Binding a Helical Face of a Thermotogota Ferritin Family Protein

The surface covered by the binder was a stretch of helices on a ferritin family protein from Thermotogota. Aromatic and leucine side chains lay exposed there among polar groups, with both acidic and basic residues around them. The binder was a helical miniprotein of 94 residues.

Target sequence: MDKLDLLNIALRIESTGYEGYAQLAEKTKGKMKEFFSHLAAQEREHFETFKTIFQKIEKHEEPQSWGDLEALGYWQAYAQVAIFPKISNPKVPATMQEAIHAAVEAEKESIIFYNGIKEYFEDKTEIQKIIQEEQKHLLDLLSLPDARK

Starting binder sequence: DDEFIKILADIFIKMLEKAKKDNADIIFHFGLQQLLDRAQKDLSNGGSFDLFVKILKELKDVAIKVNPENADFYKMQYKYILRKIKKIKKKLEQ

All structures and outcomes described here came from a predictive model, and real binding may differ.

At the start, the binder's second helix lay across target residues N8, L11, R12, S15, Y18 and F47. Its fourth helix reached from target D5 to F47, K51, F54, Q55 and E58. Each variant was made from the best design so far and compared with it.

1. H29→F was predicted to impair binding. The binder's histidine had rested against target L11, R12 and F47 while hydrogen bonding to N8 and S15. Phenylalanine kept the packing, but its ring has no polar atoms and both bonds disappeared. Binder Q33 also lost its bond to target N8, and binder K84 its salt bridge to target D5. The position appeared to need polarity as well as a flat ring, and the swap was dropped.

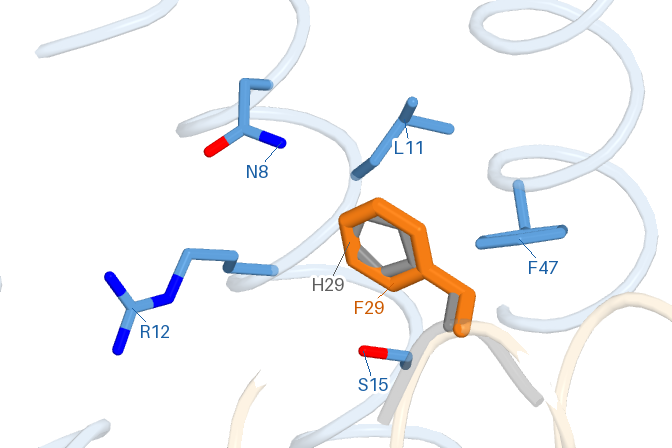
H29→F near target N8, L11, R12, S15 and F47, with the old side chain in gray, the new one in orange and target residues in blue. In every panel, a dashed line is a polar contact in that particular model; only those that persist from model to model count as bonds in the text.

2. With Q33→I + K84→L, predicted binding fell sharply. Binder Q33 had hydrogen bonded to target N8 and leaned on R12, while binder K84 had paired with target D5. Hydrocarbon side chains can supply neither polar link, which may explain the loss. The model could not place this variant reliably, so its contacts were unknown, and neither swap was kept.

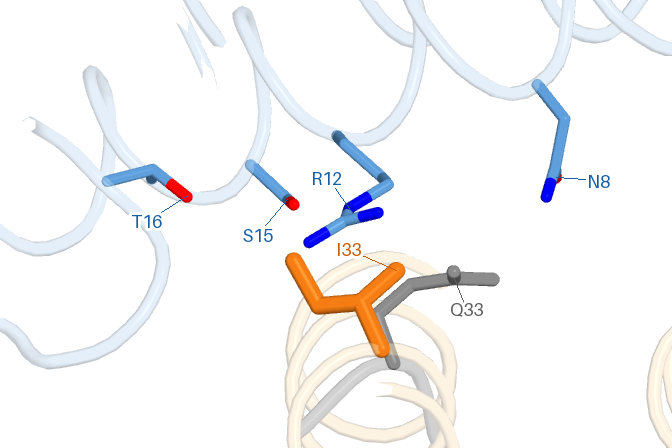
Q33→I beside target N8, R12, S15 and T16.

3. Q33→M + F73→D was also predicted to impair binding severely, and its position on the target was uncertain. Methionine lacks the amide with which binder Q33 had bonded to target N8. Aspartate replaced a binder ring that had covered target F47 and K51 with a short, charged group that is costly to shield from water. Either change could have been responsible, and both were discarded.

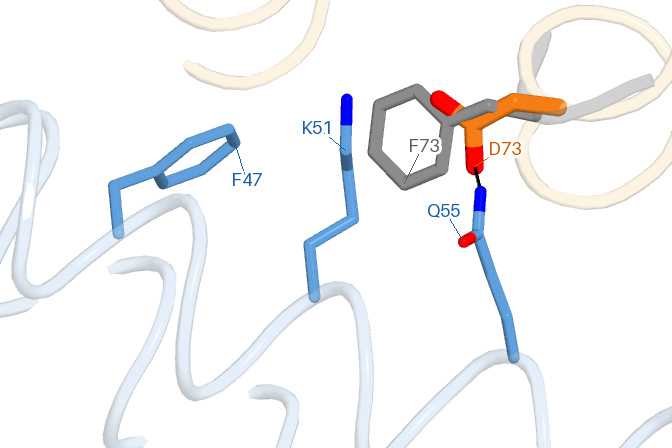
F73→D with target F47, K51 and Q55.

4. A large loss of predicted binding followed M76→F + Y80→M. The binder's flexible M76 had fitted along target F54, Q55 and E58, and its Y80 had lain against target N8 and F54 while hydrogen bonding to D5. The swaps put a rigid ring where a pliable chain had been and removed the tyrosine's ring and hydroxyl. No dependable arrangement emerged to show which mattered more, and the starting design remained the best so far.

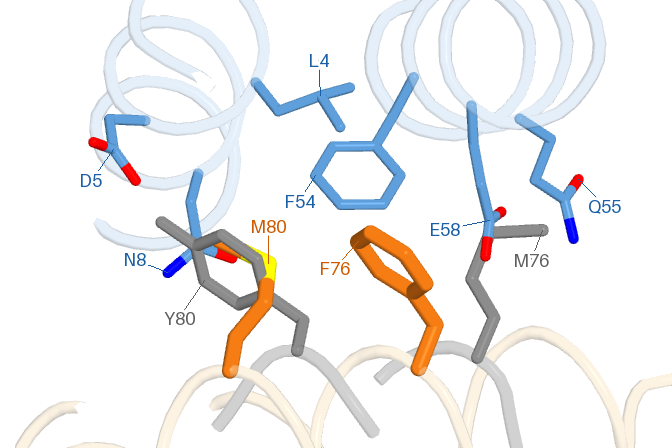
M76→F + Y80→M among target L4, D5, N8, F54, Q55 and E58.

5. V66→R + N70→D was predicted to improve binding. Binder N70, in a loop, had only grazed target K51, whereas aspartate formed a salt bridge with it. Position 66, in the binder's third helix, made no lasting target contact with either side chain. Elsewhere, binder D25 gained a salt bridge to target R44 and packing against F47, while binder F30 lost contact with target S15, T16 and E19. The new charge pairs offered a plausible explanation, although the swaps were not tested separately. Both were carried forward.

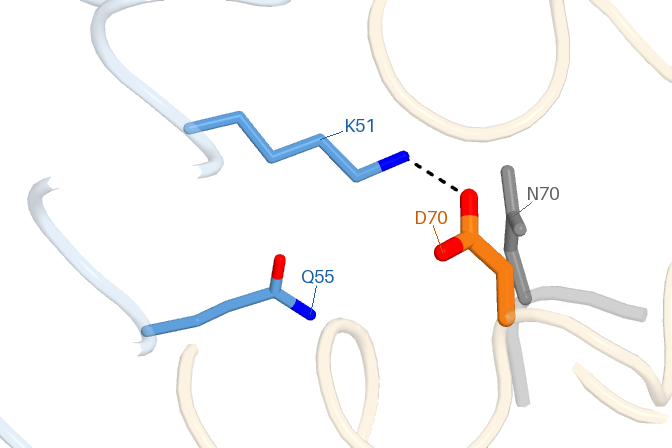
N70→D next to target K51 and Q55.

6. For Y80→K + K84→V, the prediction was much weaker binding, with no trustworthy placement on the target. Binder Y80 had packed against target L4, N8 and F54, and both it and binder K84 had engaged target D5. A lysine at 80 might in principle pair with D5, but it lacks a broad ring, and valine at 84 cannot form a salt bridge. The pair was not retained.

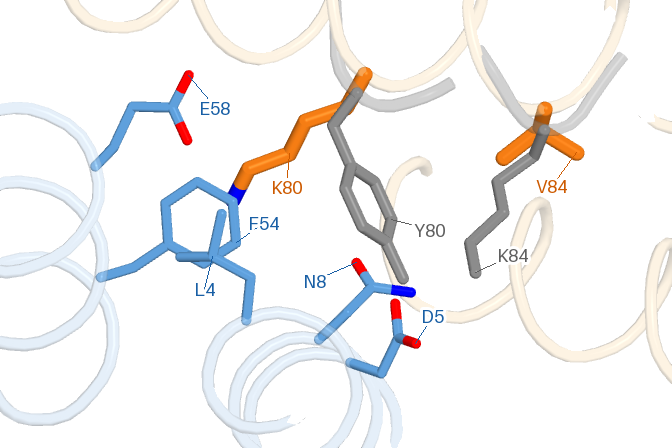
Y80→K + K84→V laid onto the earlier design's pose, with target L4, D5, N8, F54 and E58.

7. H29→N + Q77→V was predicted to impair binding greatly. In the best design so far, binder H29 packed against target L11, R12 and F47, and binder Q77 lightly brushed target N8, L11 and F54. Asparagine is polar but smaller than histidine, and valine is shorter than glutamine, so the swaps may have left this region underfilled. The modelled complex was too uncertain to confirm that, and both were set aside.

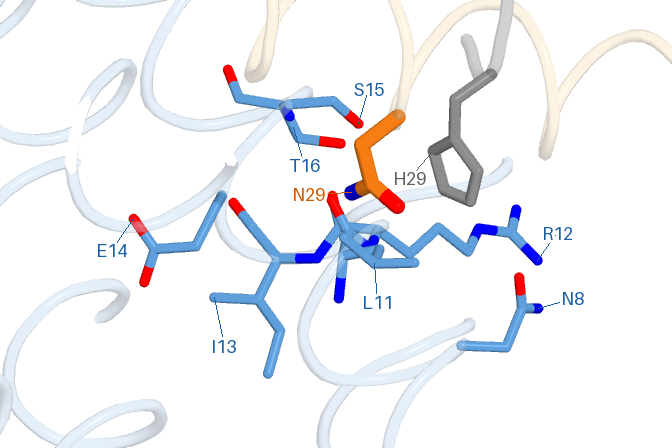
H29→N superimposed on the earlier design's pose, near target N8, L11, R12, S15 and their neighbors.

8. The single swap Y80→F was predicted to impair binding. The binder's new ring still lay against target L4, N8 and F54, but the hydrogen bond to target D5 left with the hydroxyl. Because the packing survived, this comparison suggested that the bond made a contribution of its own. Tyrosine stayed.

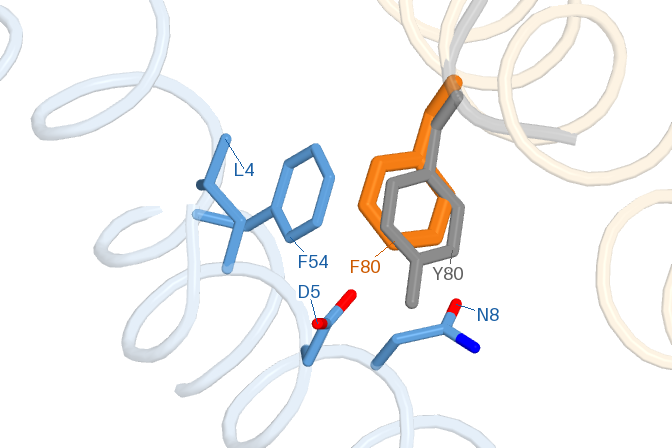
Y80→F against target L4, D5, N8 and F54.

9. Predicted binding improved with Q33→N + F73→Y. The shorter amide at binder position 33 preserved the hydrogen bond to target N8 and the contact with R12. Binder F73 had packed against target F47, K51 and Q55, and tyrosine retained only the latter two. Binder Q77 meanwhile gained a hydrogen bond to target N8. That bond may have helped, but this comparison could not divide the credit between the swaps. The variant became the best design so far.

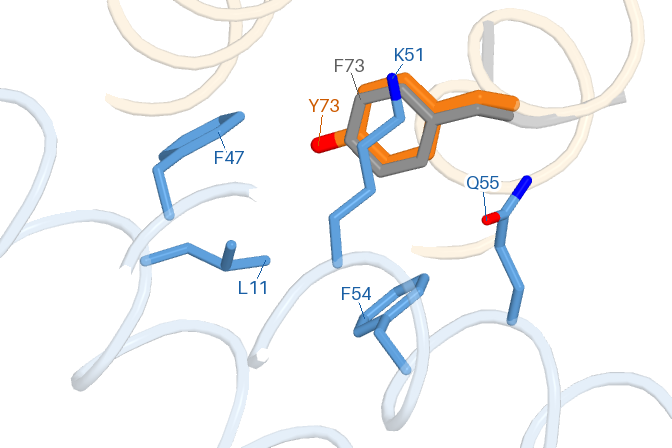
F73→Y with target L11, F47, K51, F54 and Q55.

10. Q34→E + M76→K was predicted to impair binding by a wide margin. Binder Q34 had scarcely reached target I87 and S88, and glutamate held no stable contact. Binder M76 had by now been lying along target Q55, E58 and K59, whereas lysine touched only E58 and formed no salt bridge. The binder also lost the links from N33 to target N8, Y80 to target F54 and R83 to target E58. New packing of binder D25 on target K51 and binder Y73 on target F54 apparently did not compensate. A charge close to target K59 may have been unwelcome, though the lysine was not tested alone. Neither swap was kept.

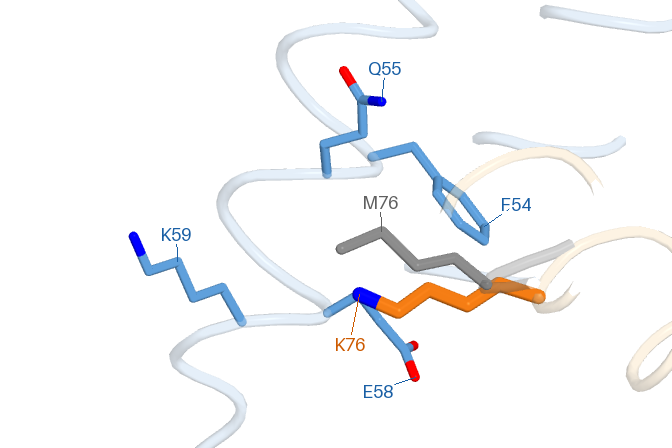
M76→K beside target F54, Q55, E58 and K59.

11. I26→D alone caused a steep drop in predicted binding, and the model no longer settled on a convincing complex. The binder's isoleucine had nestled among target S15, Y18, R44 and F47. Aspartate offered less nonpolar surface and would have had to give up water beside aromatic rings, a cost that nearby R44 presumably could not repay. Isoleucine was retained.

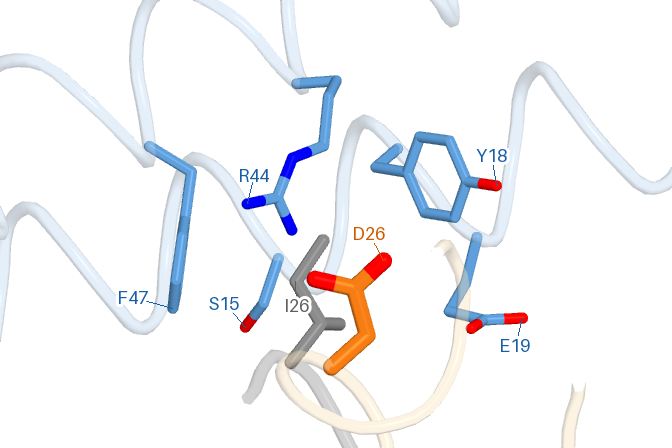
I26→D placed on the earlier design's pose, among target S15, Y18, E19, R44 and F47.

12. Binding was predicted to be far poorer with H29→T + Y73→E. Binder H29 had packed against target L11, R12 and F47 and bonded to the backbone of R12, but the smaller threonine reached only F47. Glutamate at binder position 73 gave up the tyrosine's contact with target Q55. It formed a salt bridge to target K51, yet binder D70 lost its own bridge to that lysine. The variant thus seemed to exchange one charge pair for another while shedding packing, and it was dropped.

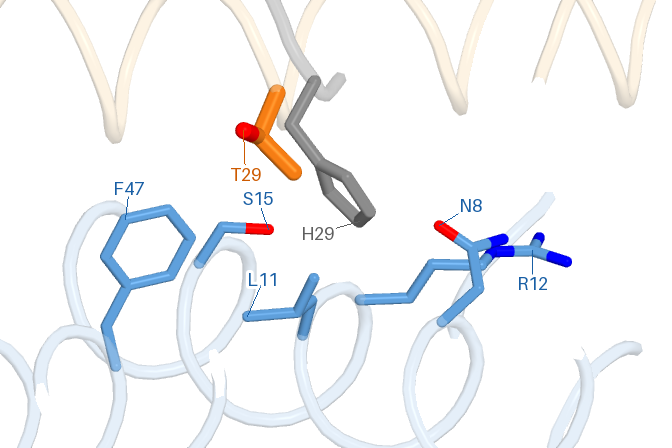
H29→T near target N8, L11, R12, S15 and F47.

13. F30→R was predicted to improve binding. The binder's phenylalanine had been without a steady target contact since variant 5, and arginine formed a salt bridge with target E19. A long, positively charged side chain apparently suited this acidic edge better than an idle hydrophobic ring. The swap was carried forward.

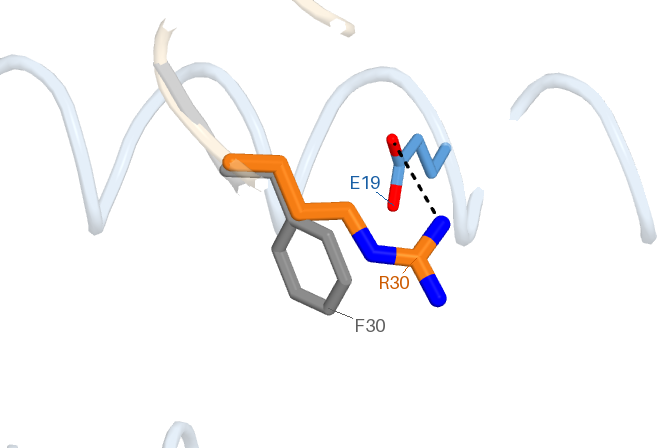
F30→R with target E19.

14. Y73→F, a return to the starting residue, was predicted to impair binding heavily. Tyrosine had packed against target K51 and Q55, while phenylalanine touched only K51. Binder Q77 lost its hydrogen bond to target N8, and binder H29 traded its bond to the target R12 backbone for one to N8. This isolated swap showed a preference for tyrosine in this setting and suggested that it had contributed to variant 9. Its hydroxyl had no identified bonding partner, so the contacts only partly explained the size of the effect. Tyrosine was kept.

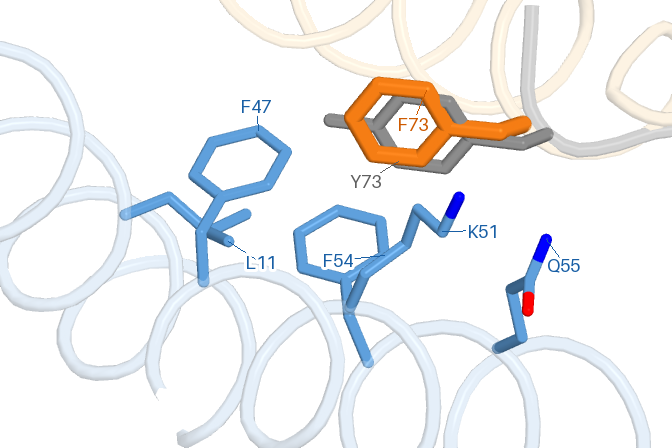
Y73→F beside target L11, F47, K51, F54 and Q55.

15. Y73→F + M76→K likewise brought a large predicted loss, this time without a reliable bound arrangement. The swaps altered neighboring binder residues that together had covered target K51, Q55, E58 and K59. Since Y73→F was damaging by itself, the result showed only that the lysine did not rescue it. Both were rejected.

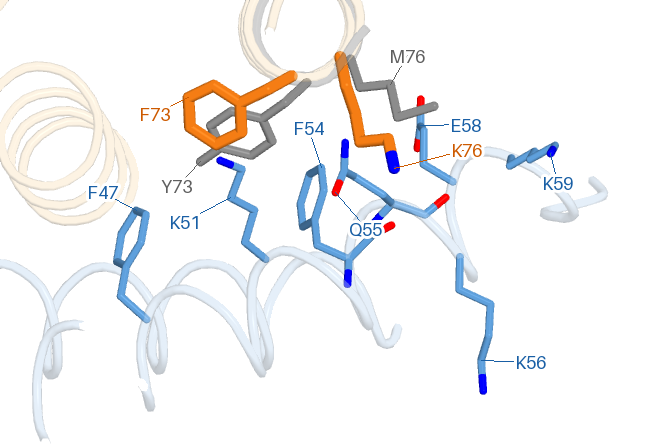
Y73→F + M76→K overlaid on the earlier design's pose, with target F47, K51, F54, Q55, K56, E58 and K59.

The best design overall was variant 13, which carried F30→R + Q33→N + V66→R + N70→D + F73→Y. It was predicted to bind far better than the starting design, and its interface was modelled with confidence.

Final binder sequence: DDEFIKILADIFIKMLEKAKKDNADIIFHRGLNQLLDRAQKDLSNGGSFDLFVKILKELKDVAIKRNPEDADYYKMQYKYILRKIKKIKKKLEQ

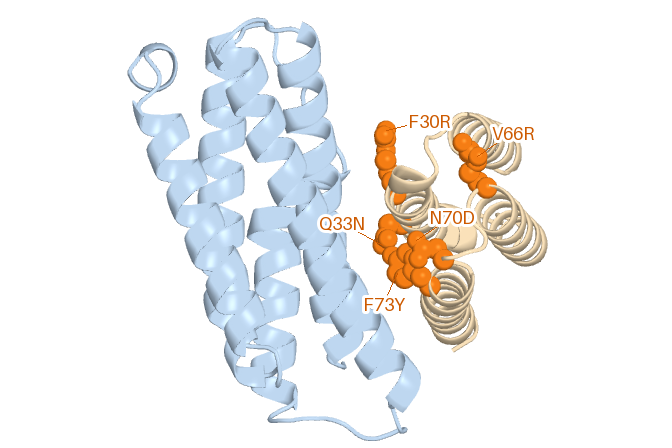
The final complex, with the target in pale blue, the binder in pale orange and side chains that differ from the start as orange spheres.

On this target, the predictions favored close packing bordered by well-matched polar groups. Single swaps supported a nonpolar isoleucine at binder position 26 against target Y18 and F47, a polar histidine ring at 29 against target L11 and R12, and arginine at 30 facing target E19. They also favored tyrosine over phenylalanine at binder position 73, along target K51 and Q55, and at 80, where the ring covered target F54 and the hydroxyl reached D5.

Paired swaps gave less direct support for an amide at binder positions 33 and 77 beside target N8, methionine at 76, aspartate at 70 opposite target K51, and lysine at 84 opposite target D5. Binder D25 and D37, never varied, supplied further salt bridges to target R44, K51 and R12. The predictions argued against putting charges at the packed binder positions 26, 73, 76 and 80, shrinking the side chain at 29, or replacing hydrogen-bonding groups with hydrocarbon. Added charge fared best at the margins, where it met an opposite charge without displacing a packed side chain.